# An antibody Fv against a DUF2442 protein, swap by swap

The starting design is an antibody Fv that grips its target with both chains. The target is a DUF2442 domain-containing protein from the Terrabacteria group.

Target sequence: MIPKLFQVKPLEGYRLLLEYSNGEKRILDTSYWLEKPMYQELKNVTLFNTVKISGITVMWVNGQDIAPDDLYEYSLPVAVSVII

Starting design: VH: EVKLHQSGAELVNPGASVKISCKAPGYIFLDYSIEWVKQRPGHGLEWIGEILPALGDTNYNEKFKDKATFTADTSSNTAYMQLSSLTSDDSAVYYCAKSPLNYWGQGTTVTVSS VL: DIELTQSPSSMYASLGERVTITCKASQDIDYGLNWFQQKPGKSPKTLIYHADELQDGVPSRFSGSGSGQDYSLIISSLEFEDMGIYYCLQARDTPKTFGGGTKLELK

Structure prediction before any mutation:
Amino acid sequence: MIPKLFQVKPLEGYRLLLEYSNGEKRILDTSYWLEKPMYQELKNVTLFNTVKISGITVMWVNGQDIAPDDLYEYSLPVAVSVII
Amino acid sequence: EVKLHQSGAELVNPGASVKISCKAPGYIFLDYSIEWVKQRPGHGLEWIGEILPALGDTNYNEKFKDKATFTADTSSNTAYMQLSSLTSDDSAVYYCAKSPLNYWGQGTTVTVSS
Amino acid sequence: DIELTQSPSSMYASLGERVTITCKASQDIDYGLNWFQQKPGKSPKTLIYHADELQDGVPSRFSGSGSGQDYSLIISSLEFEDMGIYYCLQARDTPKTFGGGTKLELK
Repeated sequence: MIPKLFQVKPLEGYRLLLEYSNGEKRILDTSYWLEKPMYQELKNVTLFNTVKISGITVMWVNGQDIAPDDLYEYSLPVAVSVII
Repeated sequence: EVKLHQSGAELVNPGASVKISCKAPGYIFLDYSIEWVKQRPGHGLEWIGEILPALGDTNYNEKFKDKATFTADTSSNTAYMQLSSLTSDDSAVYYCAKSPLNYWGQGTTVTVSS
Repeated sequence: DIELTQSPSSMYASLGERVTITCKASQDIDYGLNWFQQKPGKSPKTLIYHADELQDGVPSRFSGSGSGQDYSLIISSLEFEDMGIYYCLQARDTPKTFGGGTKLELK
């Protein structure tokens, strides 16, 4: 069962730091979405940095969001994301 | 059974600084935040903030932003909180804990003398 | 900051009694509530996280419920070892905040 998303923080490089109800922190690289035409507005860093929790997912001020299951599925544990 | 181990009690003069350590198992340091909590008699529990050691990312309660500074040493799996410009209001028990505050250290008593 | 109001601030109860402690948030915290027990001279011990999830190693007589702004900790049958102070904490918004505590004493 996927834990519930509690917090989001934008990081440099169009990444999101996600905190879940079990205390787990994960990093999502949003590059997958930014390649899609629907999400290209998010390449504006000022807009990207408006991200906040909306229900069980995240939302930007322009109304865009990411599917909640995709947040968890495509994110990585912090330790994995730091290893290059 | 998860245990976080904190440094011992401190008796310090007003205006000084103190640095409290919190050693945790490595897996906590890799993927979880270390959170810091203050407890004073009659004032309950206050969340000071957190550090994510793997990234060095911090979040501070605005009330403590000018009082507390978090650091972490991933080679020793030890997080630190420095309290500066100590006053009698800083006399308290300070705890570290793993996110989401589900495993706690034993507490460190700081006493600021007059 | 989100305020948490615990009720009662203190209470007496008998062994075997069902005990309910409440925590009301100043705004919707969407299950982002934890419950802790603290005994004198000890660090807090987590009982419930995410409103109703029992922490490993905690007796099943403890349970949590609630949603939105209103949450409860329930002890189905009070035992001697359950004396102490109980706190709620909201972890939904920064800064995380604690309730004022509920002191539970045996009658």

Binder residues carry H: or L: for the heavy or light chain, each numbered sequentially; target residues have no prefix. All structures here are predicted, and every verdict on binding is computed from them, not measured.

The heavy chain surrounds the target's K25, with a salt bridge from H:E50 and a hydrogen bond from H:S33. H:L30, H:L52 and H:L55 cover a nonpolar patch of L17, I27, V78 and A79, while H:Y32, H:S99 and H:P100 meet the N22–E24 turn. The light chain lies over K4, F6, Q7 and S21.

## H:N59Q

H:N59, in CDR-H2, only grazes K9. What does lengthening this amide by one carbon do?

Predicted affinity is about the same, so the starting design remains the working design. The glutamine brushes Q7 instead, and L:R92 loses its backbone hydrogen bond to Q7. Neither amide seems to contribute much.

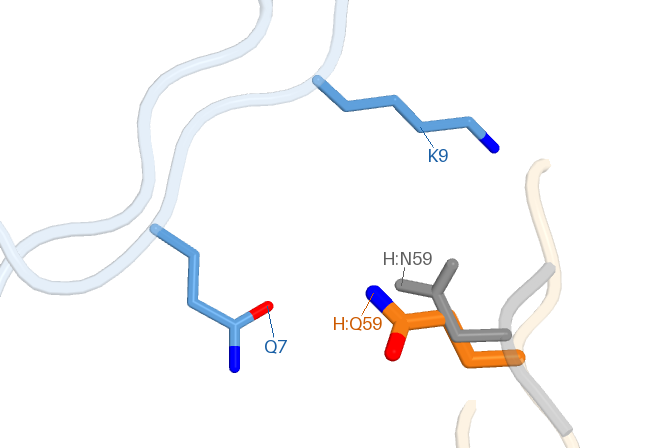
H:N59Q beside Q7 and K9, with the old side chain gray, the new one orange and target residues blue. Dashes in these pictures mark polar contacts in a single prediction; some don't hold up in repeat predictions, and the text doesn't count them.

## L:Y31S

In CDR-L1, L:Y31 lightly touches K4 and F6. Does it matter if the ring gives way to a small serine?

The mutant is expected to bind about as well and is not kept. Serine still skims F6, suggesting that the ring was adding little.

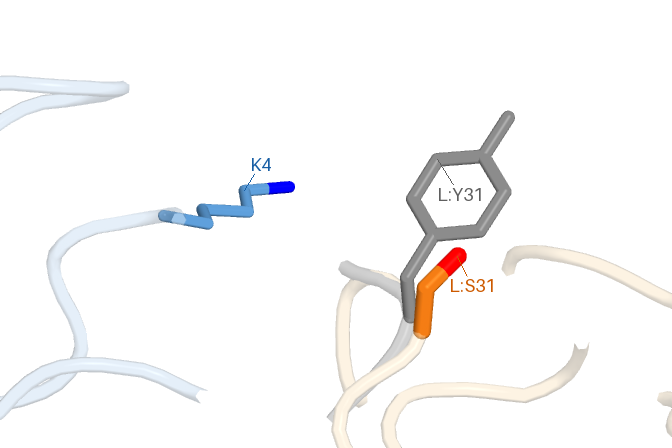
L:Y31S with the target's K4.

## L:D93Y

L:D93 of CDR-L3 makes only glancing contact with Q7. How does an aromatic ring compare with the acid?

Predicted binding hardly moves, and the working design stands. Tyrosine reaches Q7 just as faintly, so the added bulk apparently finds nothing to rest on.

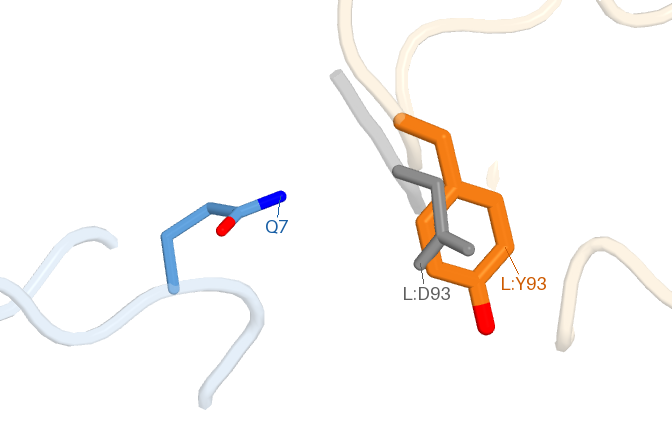
L:D93Y with the target's Q7.

## H:P100L

H:P100, in CDR-H3, sits against N22 and G23. What happens with a longer, more flexible leucine?

Predicted affinity is essentially unchanged, and proline stays. Leucine contacts F6, E19, S21 and G23, and L:A91 engages F6 and Q7. However, the L:D30–K4 salt bridge and the L:R92–Q7 hydrogen bond disappear, and H:E35 comes near the like-charged E19. Gains and losses may cancel.

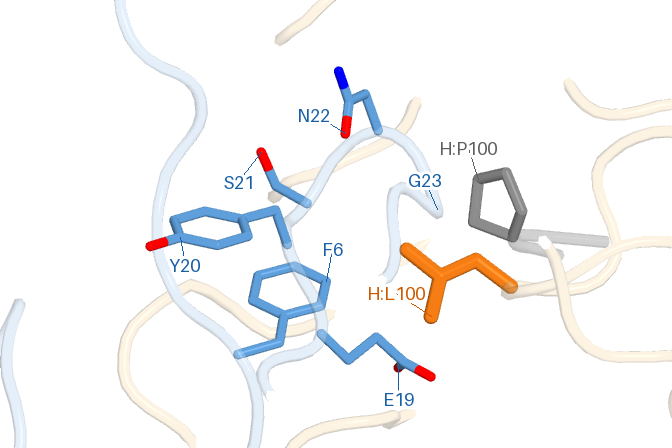
H:P100L with F6 and the stretch from E19 to G23.

## H:L101I

H:L101, also in CDR-H3, has no lasting contact with the target. What follows from exchanging it for its isomer?

The swap is predicted to improve binding greatly, and this mutant becomes the working design. Isoleucine makes no steady contact either. Elsewhere, H:D31 gains a backbone-to-backbone hydrogen bond with K25, L:A91 settles against F6, and H:E50 is no longer close to E19, although the L:D30–K4 salt bridge and the packing of H:D57 on K9 are lost. The effect looks indirect: branching nearer the backbone may reshape the loop and reseat the Fv.

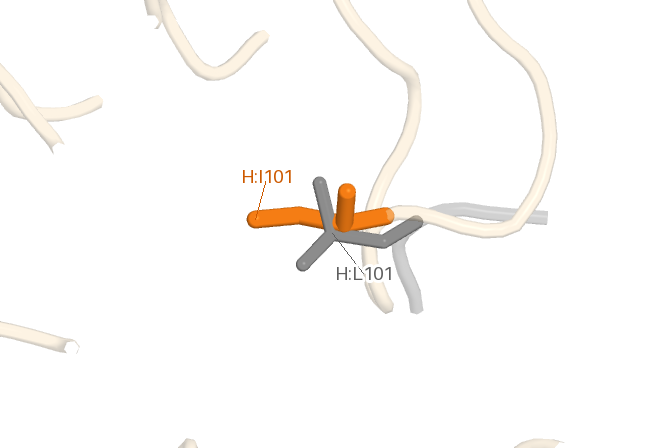
H:L101I, with no target residue near enough to be drawn.

## L:R92K

L:R92, in CDR-L3, lies against F6 and hydrogen-bonds to its backbone, while its own backbone bonds to Q7. Is lysine equivalent?

Expected binding is much the same, and arginine is retained. Lysine reproduces all three interactions, though L:A91 slips off F6. Either long, basic side chain seems able to do this job.

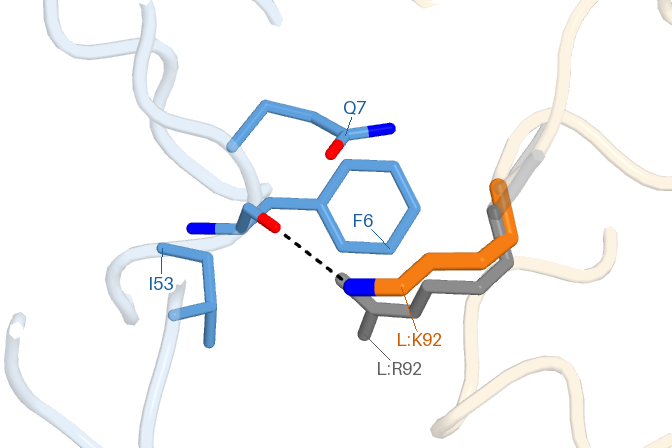
L:R92K with F6, Q7 and I53.

## L:Y49F

The framework residue L:Y49 just reaches S21 and N22. What does removing its hydroxyl do?

It makes no clear difference to predicted affinity, so the working design is unchanged. Phenylalanine touches the same pair just as lightly, implying that the hydroxyl matters little.

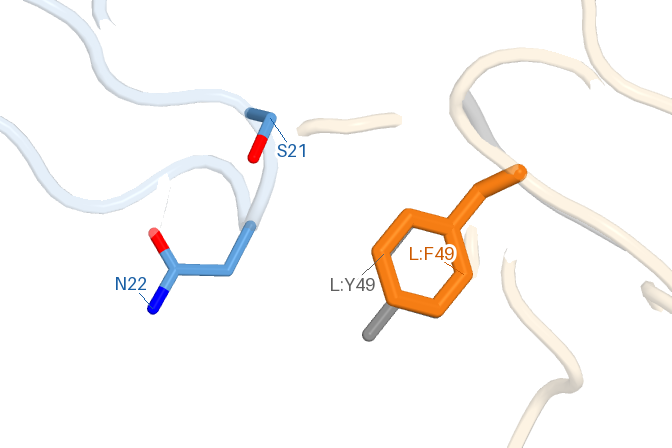
L:Y49F with S21 and N22.

## H:D31S

H:D31, in CDR-H1, rests on P77, hydrogen-bonds to the backbone of V78 and A79, and pairs backbone-to-backbone with K25. How does serine fare here?

This mutant is expected to be a stronger binder and takes over as the working design. Of those contacts, only the K25 bond survives. H:A54 now packs against A79 and L:Y49 against S21, while L:A91 loosens from F6. A small neutral residue may cost less to shield from water than an acid, and may let its neighbors approach the nonpolar patch.

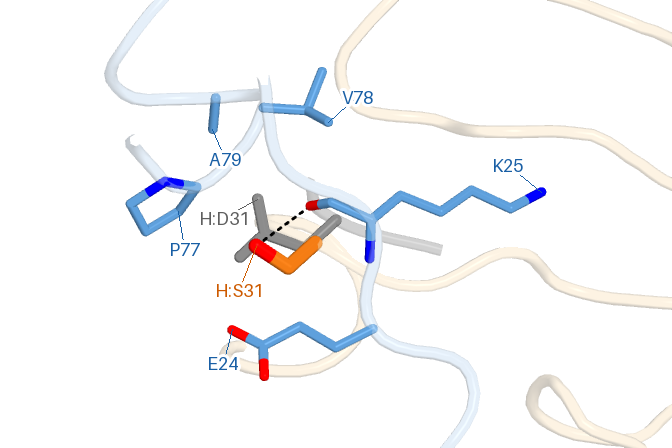
H:D31S with E24, K25, P77, V78 and A79.

## L:A91F

L:A91, in CDR-L3, now scarcely reaches F6. What comes of placing a phenylalanine there?

Predicted affinity is lower, and alanine stays. The new ring does pack against F6, while L:Y49 loses its packing with S21. These contacts alone do not explain the decline; a large, rigid ring may fit the space awkwardly.

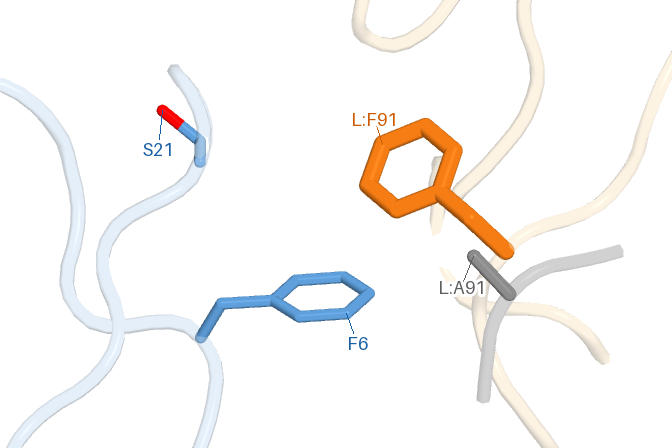
L:A91F with F6 and S21.

## H:S99D

H:S99, in CDR-H3, nestles against G23 and hydrogen-bonds to its backbone. With K25 nearby, what does an aspartate do?

It is predicted to impair binding and is set aside. Aspartate forms a salt bridge with K25 but gives up G23. H:L30 loses its packing and backbone bond with A79, H:S31 loses its bond to K25, and both H:E50 and H:D57 end up near the acidic E19. The new ion pair, even with H:L55 now touching L17, probably cannot repay these costs.

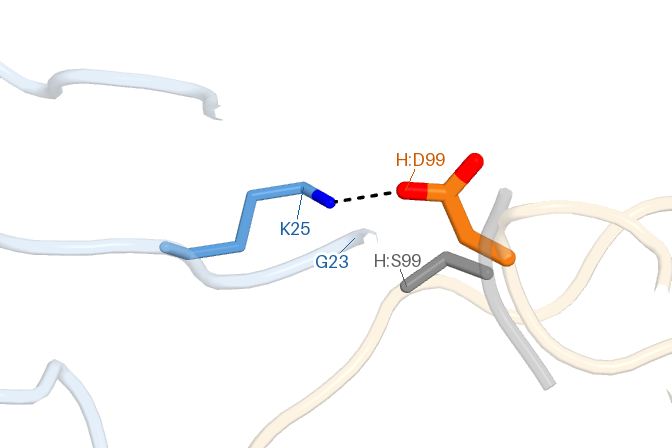
H:S99D with G23 and K25.

## L:R92M

In the current working design, L:R92 packs against F6 and hydrogen-bonds to its backbone. How does methionine, long but uncharged, compare?

A weaker binder is expected, so arginine remains. Methionine keeps the packing and makes a backbone bond to Q7, but the hydrogen bond to F6 is gone. Since lysine preserved both that bond and predicted affinity, a positively charged donor at the tip is probably what counts.

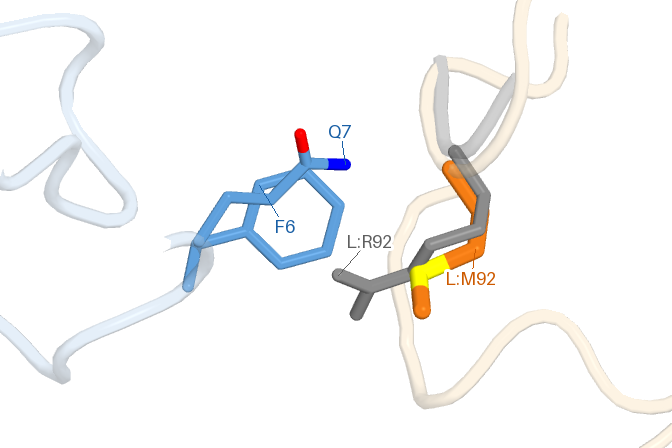
L:R92M with F6 and Q7.

## L:H50L

L:H50, in CDR-L2, lies against both F6 and S21. What if leucine replaces the ring?

Predicted affinity is far lower, and the swap is dropped. Leucine holds S21 but not F6. Across the interface, the H:L30–A79 and H:S31–K25 contacts vanish and H:E50 nears E19, with only new packing on K4 and K9 in return. The flat histidine may help set the angle of the whole Fv.

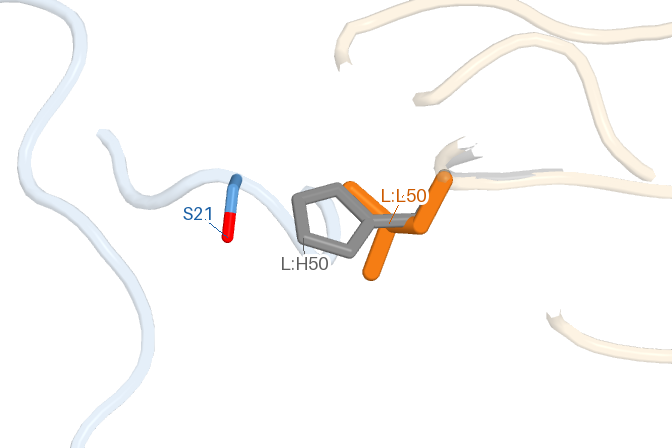
L:H50L with S21, the old binder overlaid on the new pose.

## H:Y32L

H:Y32, in CDR-H1, covers G23 and E24. What is the effect of leucine at this position?

The mutant is expected to be a much weaker binder, leaving the working design in place. Leucine finds no stable contact, and the Fv shifts. Again H:L30 parts from A79, the H:S31–K25 bond breaks and H:E50 approaches E19. Glycine leaves its backbone exposed, and a broad ring likely covers it in a way the shorter leucine cannot.

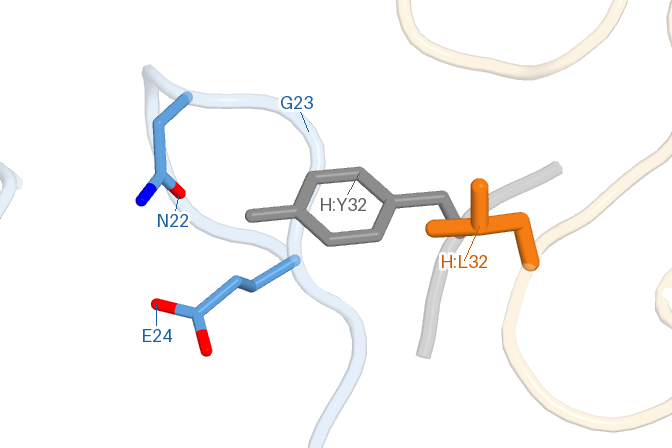
H:Y32L with N22, G23 and E24.

## H:P100L

H:P100 still sits against N22 and G23, but the working design now carries H:L101I/H:D31S. What does leucine do in this setting?

Here it is predicted to impair binding severely, and proline is kept. The pose moves, and leucine packs only against G23. H:Y32 leaves G23, H:L30 loses its packing on A79 and the H:S31–K25 bond is lost, though H:D57 and H:T58 gain contacts with K9. Because this swap was neutral earlier, proline's value seems to depend on context: its rigidity may support an arrangement that the starting design lacked.

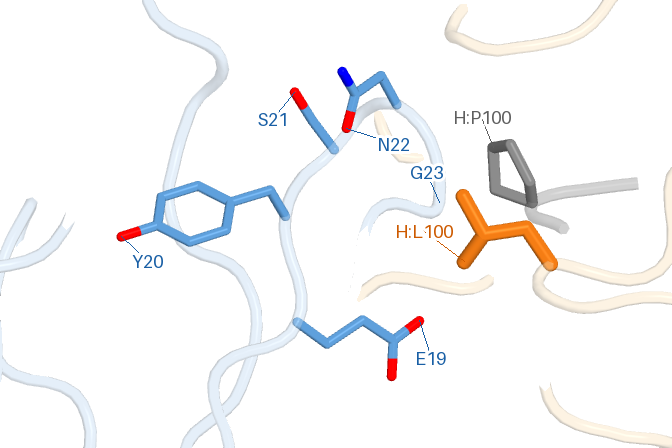
H:P100L with the stretch from E19 to G23.

## L:A91L

L:A91 still makes only slight contact with F6. How does leucine do where phenylalanine was tried?

Predicted affinity is higher, making this mutant the working design. Leucine packs against F6, and L:Y49 loses its packing with S21. Phenylalanine made the same exchange, so the contacts do not distinguish them. Plausibly, the smaller, more adaptable leucine fills the gap without crowding.

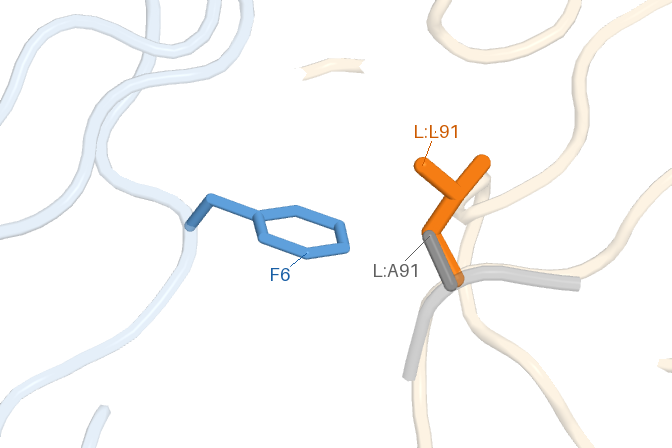
L:A91L with the target's F6.

## H:D31S/H:L101I/L:A91L

The best design overall carries these three swaps. It is expected to be a far stronger binder than the start, and its interface is modelled with confidence.

Final design: VH: EVKLHQSGAELVNPGASVKISCKAPGYIFLSYSIEWVKQRPGHGLEWIGEILPALGDTNYNEKFKDKATFTADTSSNTAYMQLSSLTSDDSAVYYCAKSPINYWGQGTTVTVSS VL: DIELTQSPSSMYASLGERVTITCKASQDIDYGLNWFQQKPGKSPKTLIYHADELQDGVPSRFSGSGSGQDYSLIISSLEFEDMGIYYCLQLRDTPKTFGGGTKLELK

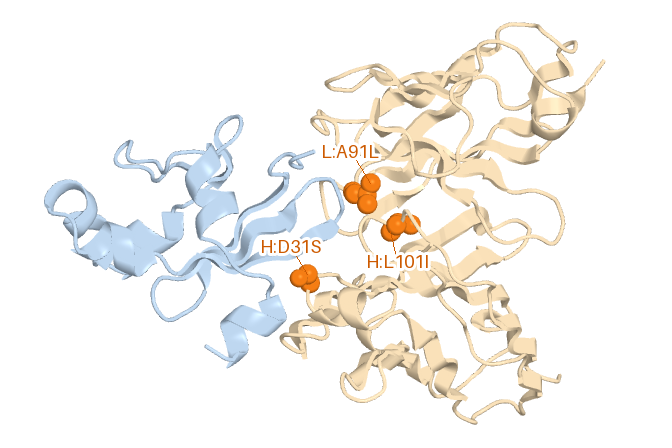
The final complex, with the target pale blue, the binder pale orange and the side chains that differ from the start as orange spheres.

## What this target wants

The predictions favor a close fit over the N22–E24 turn, with an aromatic ring at H:32, a small hydroxyl at H:99 and proline at H:100. Behind them, isoleucine is preferred to leucine at H:101. Serine suits H:31, whose backbone bonds to K25.

Around F6, they favor histidine at L:50, a medium aliphatic side chain at L:91 and a long basic donor at L:92. The final model also has nonpolar H:L30, H:L52, H:A54 and H:L55 over the V78–A79 region, and salt bridges from H:E50 to K25, H:D57 to K9 and L:E53 to K4, though none of these residues was varied.

The swaps tried at the lightly touching H:59, L:31, L:49 and L:93 make little predicted difference. The models argue against phenylalanine at L:91, methionine at L:92, an acid at H:99, and leucine at H:32, L:50 or, in the improved setting, H:100. The largest predicted losses all come with H:L30 leaving A79, H:S31 releasing K25 and H:E50 drawing close to E19.